# Reading an antibody interface with a thyroglobulin type-1 domain protein

The starting design is an antibody Fv modelled against a thyroglobulin type-1 domain-containing protein from Pseudomonadota. It sits across a patch of loops and helical segments rich in lysine and arginine.

Target sequence: MKNLVLGMLLMPCLLWASDPQLSEQFITESIIQESIANYPRKCPCPYNLASNGAKCGRRSAYTRQNGYAPLCYSKDVTPAMIQGWKKRHLTNKPIQ

Starting design: VH: EVQLVESGGGLVQPGGSLRLSCAASGYTYDDYEDHWVRQAPGKGLEWVGYNWHSIGSTNYNEKFKGRFTISSDKSKNTAYLQMNSLRAEDTAVYYCSRYEFVDIKEYWGQGTLVTVSS VL: DIQMTQSPSSLSASVGDRVTITCRASQAIDDDVAWYQQKPGKAPKLLIYSASNLQTGVPSRFSGSGSGTDFTLTISSLQPEDFATYYCQEDYTNRGTFGQGTKVEIK

A model of the two together, with the target as the first chain:
């Protein structure tokens, strides 16, 4: 994997972490962002913003569905999801 | 499990000030709201305000404008209600509550009594 | 400010009765209503959120309905532990205005 994304990375991440694209923290955040982006309705997660700029809060899909979907927090991401992400994004795919 | 304990209630003169504390213990996540709710003796619940900890968003019941301030100290897992210019009608039991967005659960303290009287 | 008006202010009922409590918002608030139970000397307990969603651990005899301005809490078969005061609360503006409460007393 070539690390051509150094321009995206903040300096603190480069000083003490493994390749940010491969860290479990980065993968977990990527999975959460994919889940949010793929959610078809407004207010996926409590911390998202409604069209009026207010936080979604208890109005979020996450809260209304008792935390089943979408994925909003690190605890929602299972080891199986992380492995699935690695297989989809790292196997036979060069980075950039 | 989270437990909330209010403290700092007591007797205070009209015009005086008092700071209430809400100490949280047990396992917590990092995305929650802390609310203050009061109840005058024999009366209904009255919302005072909240703080959404992860983004520092705070809002108040307009009735308390300028007199009450909600704050927190994350290192102590404690929320505060600063009450100034107290009046007799502020006599109530004051509850704190926490709504944790991650586990979708609400926790309440036992309440602390504030009595404003000469 | 949104005002929440509960009806009735109090009621008397027997164990086994069906109890209905209503709440009216001063403006449309979608389904952004919560219902609370409070027993004397205790903190309130959340029963229902988002008008109809039952909070985990709450008995299924409690149910909520409504949208817009008119909301209902129903207890299908009143139990001895259900004698309490019930409050609705709006959550529309990320605020927590309560109704004035409904006291449910033993007949």
């Amino acid at each position: 994997m070539k690390n051509l994304v150094l321009g995206m990375l903040l300096m603190p991440c480069l000083l003490w972490a493994s390749d940010p694209q491969l860290s479990e923290q980065f993968i977990t955040e990527s999975i959460i962002q994919e889940s949010i982006a793929n959610y078809p309705r407004k207010c996926p997660c409590p911390y998202n913003l409604a069209s009026n700029g207010a936080k979604c809060g208890r109005r979020s899909a996450y809260t209304r569905q008792n935390g089943y979907a979408p994925l909003c927090y690190s605890k929602d991401v299972t080891p199986a999801m992380i492995q699935g992400w690695k297989k989809r994004h790292l196997t036979n795919k060069p980075i950039q | 499990e989270v437990q909330l304990v209010e403290s700092g209630g007591g007797l205070v003169q009209p015009g005086g000030s008092l700071r209430l504390s809400c100490a949280a213990s047990g396992y917590t996540y990092d995305d929650y709201e802390d609310h203050w709710v009061r109840q005058a003796p024999g009366k209904g619940l009255e919302w005072v305000g909240y703080n959404w900890h992860s983004i520092g968003s705070t809002n108040y019941n307009e009735k308390f404008k300028g007199r009450f301030t909600i704050s927190s100290d994350k290192s102590k897992n404690t929320a505060y209600l600063q009450m100034n210019s107290l009046r007799a009608e502020d006599t109530a039991v004051y509850y704190c509550s926490r709504y944790e967005f991650v586990d979708i659960k609400e926790y309440w303290g036992q309440g602390t009594l504030v009595t404003v009287s000469s | 400010d949104i005002q929440m008006t509960q009806s009735p202010s109090s009621l008397s009922a027997s164990v086994g009765d069906r109890v209905t409590i209503t709440c009216r918002a001063s403006q449309a608030i979608d389904d952004d209503v919560a219902w609370y139970q409070q027993k004397p000397g205790k903190a309130p307990k959340l029963l229902i959120y988002s008008a109809s969603n039952l909070q985990t651990g709450v008995p299924s005899r409690f149910s909520g309905s409504g949208s817009g301005t008119d909301f209902t809490l129903t207890i299908s078969s009143l139990q001895p532990e259900d004698f309490a005061t019930y409050y609705c609360q709006e959550d529309y503006t990320n605020r927590g205005t309560f109704g004035q409460g409904t006291k449910v007393e033993i007949k």

Binder residues carry H: for the heavy chain or L: for the light chain, while target residues have no prefix. Numbering is sequential along each chain.

The heavy chain supplies most of the nonpolar contact. H:Trp52 lies against Pro46, Tyr47, Lys55 and Gly57, and CDR-H3 reaches from Pro46 and Arg58 across to Tyr62, Tyr73 and Lys75. The light chain brings negative charge, with L:Asp31 and L:Asp32 forming salt bridges to Arg64, and L:Asp91 to Arg58.

Every structure and binding effect described here is computed rather than measured. Each mutant is made from the template, meaning the best design so far.

## The rim of the site and the approach to Arg58

The first mutant combines H:Tyr29→Val, L:Tyr49→Val and L:Tyr92→Phe. H:Tyr29 rests on Lys75, L:Tyr49 lies against Thr63 and hydrogen bonds to its backbone, and L:Tyr92 grazes Arg59. The combination is computed to be unfavorable. No reliable pose emerges, so lost contact from the smaller valines is only a possible explanation.

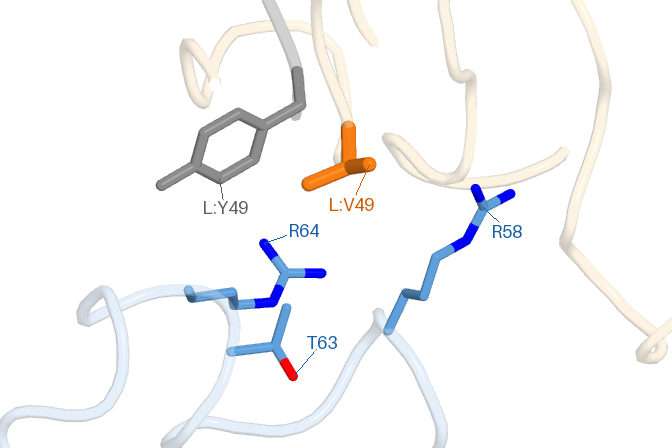
L:Tyr49→Val near Arg58, Thr63 and Arg64, with the old side chain in gray, the new one in orange and target residues in blue. These views use one predicted model apiece and draw its polar contacts as dashes; the text goes by what most predictions agree on, which may be fewer bonds.

Next come H:Tyr99→Phe, H:Asp103→Glu and L:Gly96→Phe. Of the original residues, only H:Tyr99 has a steady contact, against Arg58. The result is a predicted gain, and this mutant becomes the template. H:Phe99 stays on Arg58, the longer H:Glu103 reaches Lys75, and L:Phe96 brushes Arg58. Nearby, H:Phe101 picks up Arg58 and L:Ser50 meets Arg64. A snugger enclosure for Arg58 may be the reason, though no single mutation can take the credit.

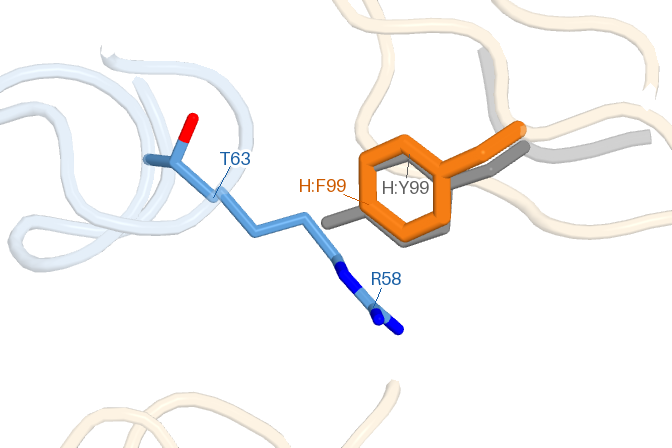
H:Tyr99→Phe beside Arg58 and Thr63.

L:Tyr49→Thr is then paired with L:Asn94→Asp. The tyrosine contacts Thr63, and the asparagine hydrogen bonds to the backbone of Lys55. This pair is computed to be favorable, and both mutations join the template. L:Asp94 now lies against Ala54 and Lys55 and forms a salt bridge with the lysine, while the backbone of L:Tyr92 gains a hydrogen bond to Asn52. L:Thr49 only skims Arg58. The new charge pair plausibly outweighs the lost Thr63 contacts, although the threonine may also contribute.

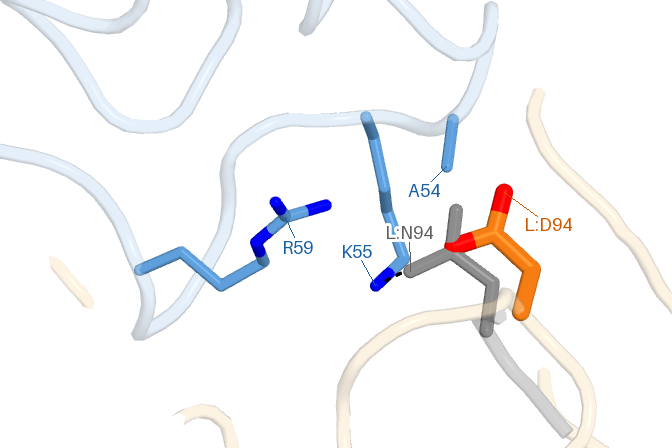
L:Asn94→Asp with Ala54, Lys55 and Arg59.

## CDR-H3 at Tyr62 and CDR-L3 at Arg58

H:Val102→Pro, L:Asp91→Thr and L:Tyr92→Phe arrive together. H:Val102 sits against Tyr73 and Lys75, its backbone hydrogen bonded to Tyr62. L:Asp91 pairs with Arg58, and the backbone of L:Tyr92 bonds to Asn52 and Arg59. A large predicted loss follows, with no dependable pose to inspect. Chemistry suggests two causes: proline has no backbone NH to donate, and threonine has no charge to offer an arginine.

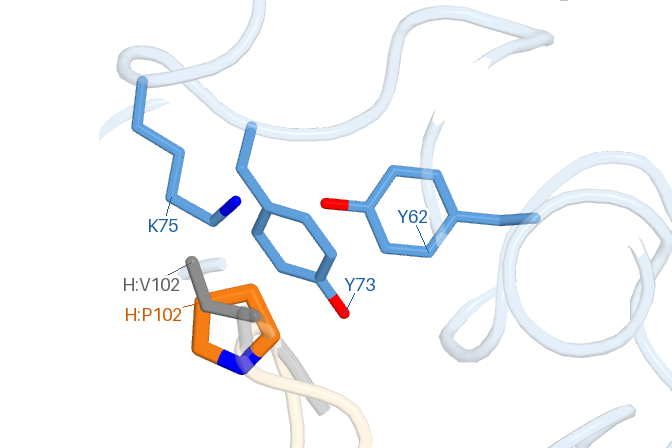
H:Val102→Pro among Tyr62, Tyr73 and Lys75.

Another mutant makes H:Val102→Pro and L:Asp91→Thr at the same Tyr62 and Arg58 contacts, adding H:His53→Glu at a position with no steady partner. It is computed to be strongly unfavorable. The proline touches Tyr62, Tyr73 and Lys75 but lacks the backbone hydrogen bond, and the threonine merely grazes Arg58 and Arg59. H:Glu53 finds no partner, and L:Ser50 leaves Arg64. New contacts from H:Phe101 to Thr63 and L:Phe96 to Arg58 apparently cannot replace the missing polar bonds.

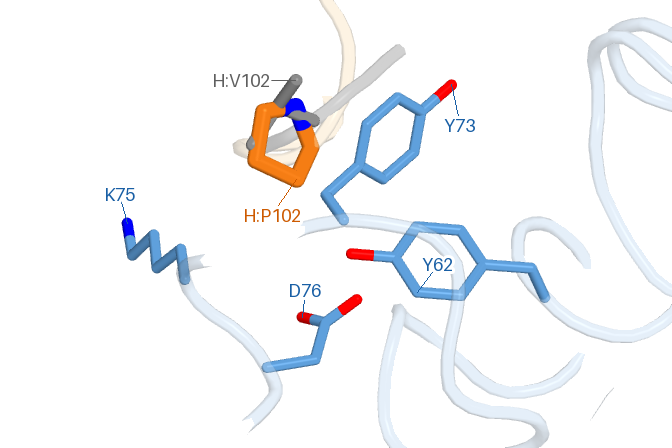
H:Val102→Pro with Tyr62, Tyr73, Lys75 and Asp76.

H:Val102→Pro and L:Asp91→Thr are next joined by H:Glu106→Asp, which shortens another of the template's salt-bridge partners for Arg58. The predicted loss is again large. The complex cannot be modelled with confidence, and the effect of the shorter acid cannot be separated from that of its companions.

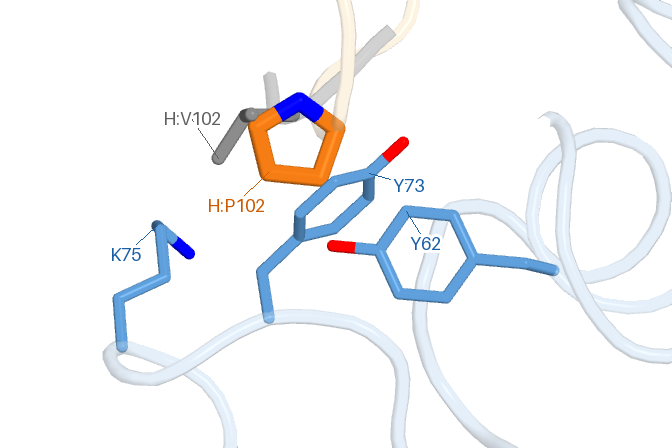
H:Val102→Pro laid onto the template's pose, near Tyr62, Tyr73 and Lys75.

## Around Asn52, Lys55 and Tyr73

H:Tyr32→Gln and L:Tyr92→Phe alter a tyrosine with no steady target contact and one whose backbone bonds to Asn52 and Arg59. Predicted binding is essentially unchanged, and the template stays. H:Gln32 remains out of contact, and L:Phe92 keeps the hydrogen bonds, as expected when they do not involve the hydroxyl. L:Ser50 slips off Arg64 at no evident cost.

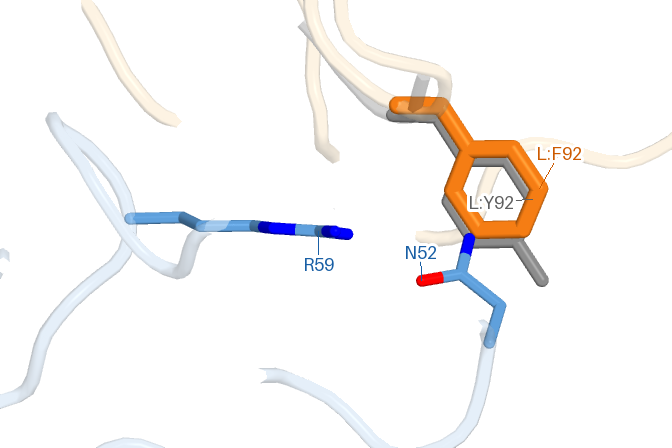
L:Tyr92→Phe beside Asn52 and Arg59.

The following mutant carries H:Trp52→Arg, L:Asp91→Thr and L:Phe96→Tyr. In the template, the tryptophan covers Pro46, Tyr47, Lys55 and Gly57, the aspartate pairs with Arg58, and the phenylalanine leans on Lys55. The set is computed to be highly unfavorable. The pose shifts, and none of the new residues holds a steady contact. L:Asp31 loses its salt bridge to Arg64, while L:Tyr36 and L:Gln89 lose hydrogen bonds to Arg58. Removing a broad ring and making the binder more positive probably both suit this basic patch poorly.

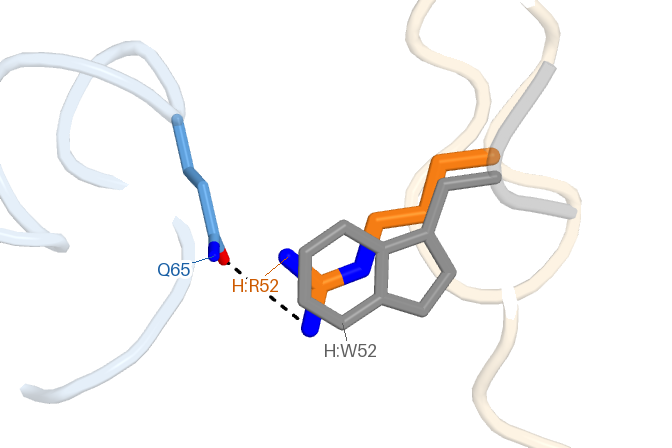
H:Trp52→Arg near Gln65, with the template binder laid onto the new pose.

H:Val102→Pro now appears with L:Val33→Leu. The heavy-chain valine contacts Tyr62, Tyr73 and Lys75, whereas the light-chain one has no steady contact. This too brings a large predicted loss. L:Leu33 stays off the target and H:Phe101 gains Tyr73, but the proline again fits among its neighbors without the hydrogen bond to Tyr62. Since L:Asp91 is intact, this is the clearest evidence against proline, though an indirect effect of the leucine remains possible.

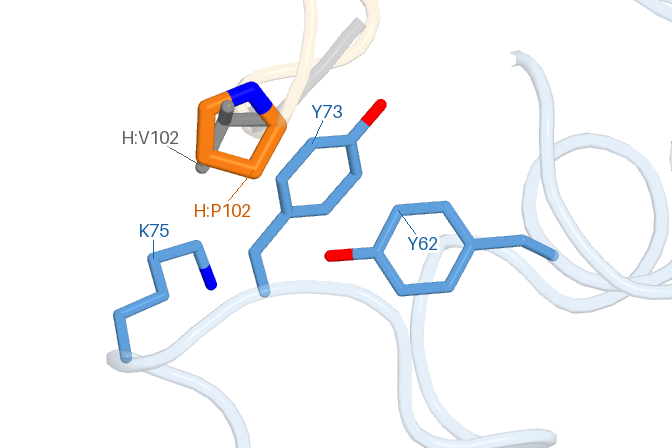
H:Val102→Pro next to Tyr62, Tyr73 and Lys75.

H:Val102→Pro and L:Asp91→Thr are also tried as a bare pair, at the Tyr62 hydrogen bond and the Arg58 salt bridge. They are computed to be strongly unfavorable, and both interactions disappear. Arg58 finds H:Glu33 and H:His35 but loses L:Tyr36, while the links from L:Asp32 to Arg59 and L:Ser50 to Arg64, a salt bridge and a packing contact, also go. This pair could by itself account for the losses in the earlier mutants that contain it.

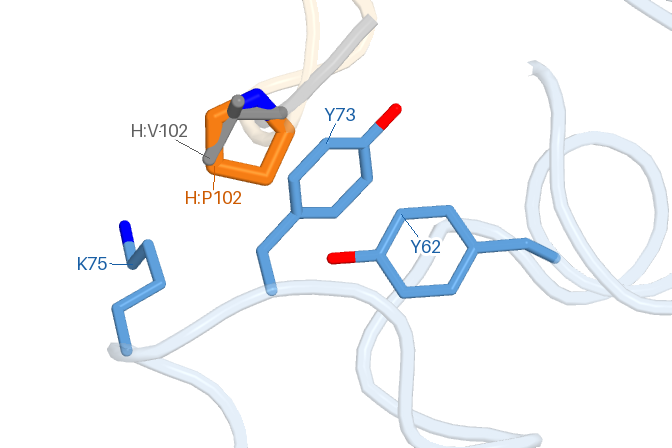
H:Val102→Pro facing Tyr62, Tyr73 and Lys75.

## The Pro46 and Gly57 surface

H:Trp52→Ile and H:Phe101→Leu replace aromatic rings with branched aliphatic groups. Both rings lie on Pro46 and Gly57, with the tryptophan extending to Tyr47 and Lys55 and the phenylalanine to Arg58. The outcome is a large predicted loss, without a trustworthy pose. Hydrophobicity alone seems insufficient, perhaps because flat rings cover a proline and the exposed backbone of a glycine better than smaller, branched side chains do.

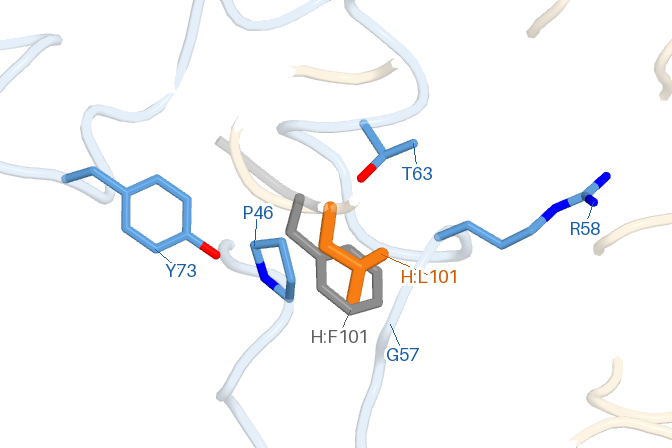
H:Phe101→Leu with Pro46, Gly57, Arg58, Thr63 and Tyr73.

H:Phe101→Lys changes the same ring, alongside L:Asp31→Asn and L:Asp32→Pro. Both aspartates form salt bridges with Arg64, and L:Asp32 also pairs with Arg59. Together these are computed to be very unfavorable, and the binder's placement is uncertain. Removing acids and adding a lysine probably erodes the charge match with the target, on top of losing the aromatic contact.

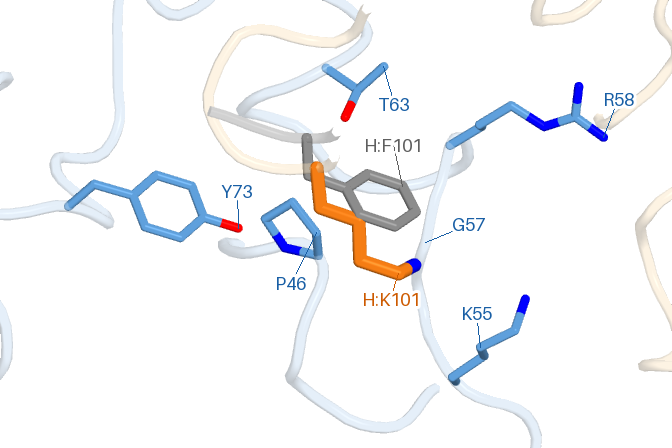
H:Phe101→Lys laid onto the template's pose, near Pro46, Lys55, Gly57 and Arg58.

## From Lys55 to Asn66

H:Glu33→Asp, H:Val102→Thr and L:Asp32→Glu preserve every charge. In the template, H:Glu33 pairs with Lys55, H:Val102 bonds to Tyr62, and L:Asp32 bridges Arg59 and Arg64. The mutant shows a predicted loss. The shorter H:Asp33 no longer holds Lys55, and the longer L:Glu32 keeps a salt bridge only to Arg64. H:Thr102 still touches Tyr73 and Lys75, but its backbone hydrogen bond goes to Lys75 instead of Tyr62. Reach appears to matter as well as charge.

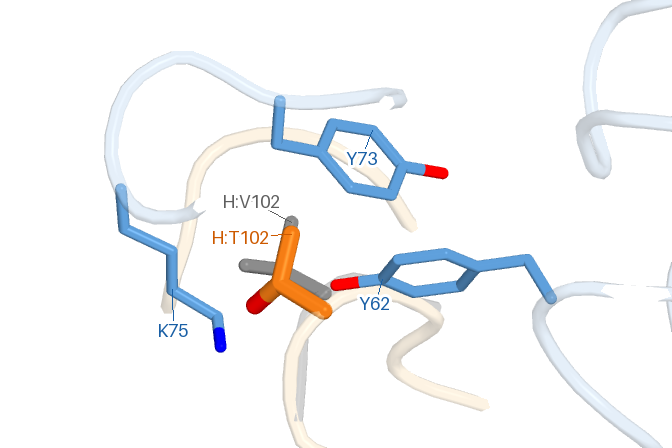
H:Val102→Thr beside Tyr62, Tyr73 and Lys75.

H:Tyr50→Phe, H:Ile104→Val and L:Ser50→Gly each trim a side chain. The tyrosine touches Lys55, the isoleucine nestles against Tyr62, Thr63 and Asn66, and the serine meets Arg64. The computed effect is about neutral, so the template is kept. H:Val104 retains the isoleucine's partners, while H:Phe50 loses steady contact and L:Gly50 only brushes Arg64. Those last contacts seem to contribute little.

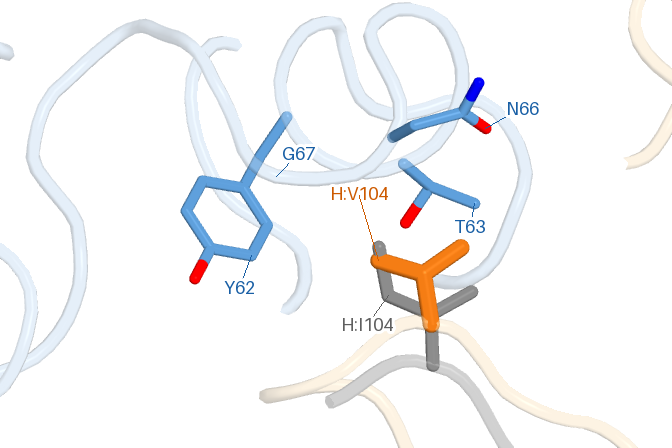
H:Ile104→Val with Tyr62, Thr63, Asn66 and Gly67.

L:Ser50→Glu places an acid where serine touches Arg64, and L:Tyr92→Thr changes the residue whose backbone bonds to Asn52 and Arg59. This pairing is computed to be unfavorable. L:Glu50 rests against Arg64 without forming a salt bridge, and L:Thr92 keeps only the bond to Arg59. Arg58 trades its bonds with L:Gln89 and L:Asp91 for ones with H:Glu33 and H:His35, and L:Asp94 loses Ala54. Either mutation may be unsettling CDR-L3, and an acid beside an arginine evidently need not pair with it.

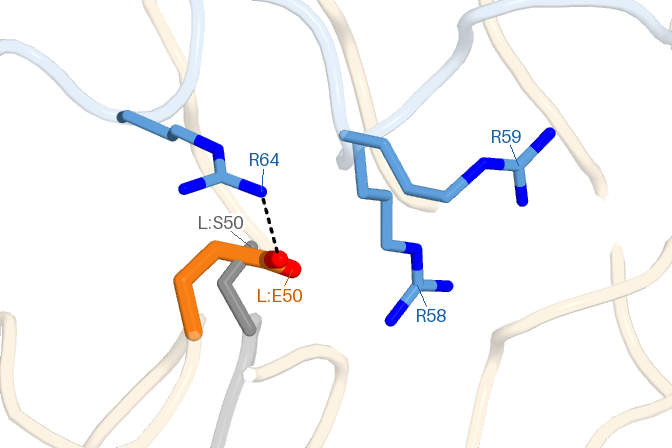
L:Ser50→Glu near Arg58, Arg59 and Arg64.

In another mutant, H:Phe99→Leu and H:Phe101→Met accompany L:Asp94→Ser. Both rings flank Arg58, H:Phe101 also covers Pro46 and Gly57, and the aspartate contacts Ala54 and pairs with Lys55. The predicted loss is large. With no reliable pose, the contacts cannot explain it, but losing the rings around Arg58 and an acid for Lys55 is a plausible cause.

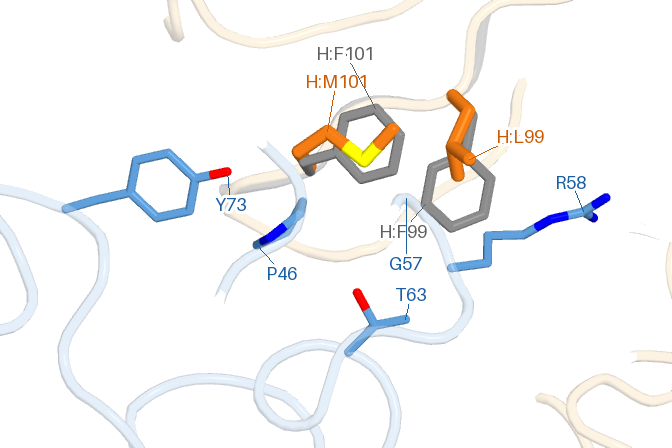
H:Phe101→Met and H:Phe99→Leu with Pro46, Gly57, Arg58, Thr63 and Tyr73.

H:Ile104→Tyr is combined with L:Asp30→Ser and L:Asp91→Arg. The isoleucine sits on Tyr62, Thr63 and Asn66, L:Asp30 has no steady partner, and L:Asp91 pairs with Arg58. These mutations are computed to be strongly unfavorable and leave the pose unresolved. An arginine facing Arg58 would be expected to repel it, and tyrosine may crowd a space that accepts isoleucine or valine.

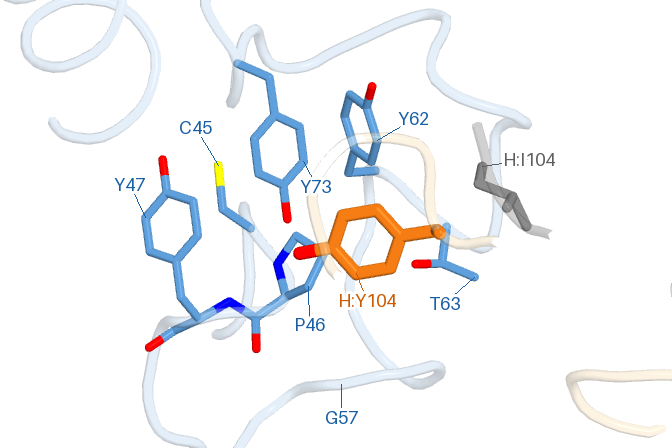
H:Ile104→Tyr laid onto the template's pose, near Pro46, Tyr47, Tyr62, Thr63 and Tyr73.

## What the target wants from a binder

The best design overall is the third mutant, carrying H:Tyr99→Phe, H:Asp103→Glu, L:Tyr49→Thr, L:Asn94→Asp and L:Gly96→Phe. It shows a large predicted gain over the start, and its interface is modelled with confidence.

Final design: VH: EVQLVESGGGLVQPGGSLRLSCAASGYTYDDYEDHWVRQAPGKGLEWVGYNWHSIGSTNYNEKFKGRFTISSDKSKNTAYLQMNSLRAEDTAVYYCSRFEFVEIKEYWGQGTLVTVSS VL: DIQMTQSPSSLSASVGDRVTITCRASQAIDDDVAWYQQKPGKAPKLLITSASNLQTGVPSRFSGSGSGTDFTLTISSLQPEDFATYYCQEDYTDRFTFGQGTKVEIK

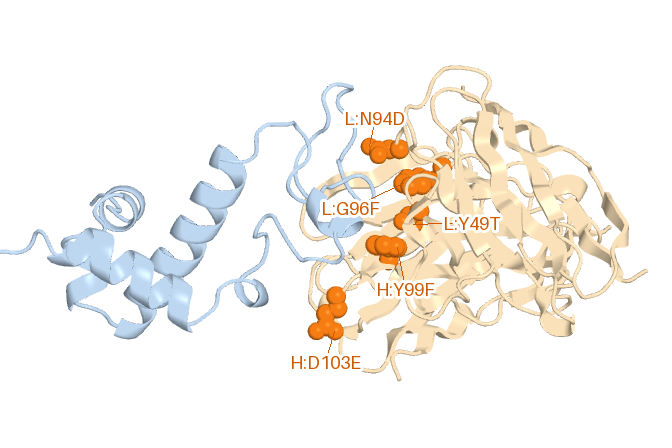
The final complex, with the target in pale blue, the binder in pale orange and side chains that differ from the start as orange spheres.

The predictions favor acids placed within reach of the target's basic residues: H:Glu33 and L:Asp94 for Lys55, L:Asp91 and H:Glu106 for Arg58, L:Asp32 for Arg59, and both L:Asp31 and L:Asp32 for Arg64. They also favor aromatic rings, with H:Trp52 and H:Phe101 over Pro46 and Gly57 and H:Phe99 beside Arg58. Near Tyr62, the preference is for compact, branched hydrophobic residues, namely H:Val102 with its backbone free to hydrogen bond, and isoleucine or valine at H:104. There appears to be some latitude at H:32 and H:50, and L:92 accepts either tyrosine or phenylalanine.

Because the mutations come in groups, these preferences for individual positions are inferences. On that basis, the predictions argue against proline at H:102, against replacing the central rings with aliphatic or basic side chains, and against removing, resizing or reversing the charge of acids that already have a partner.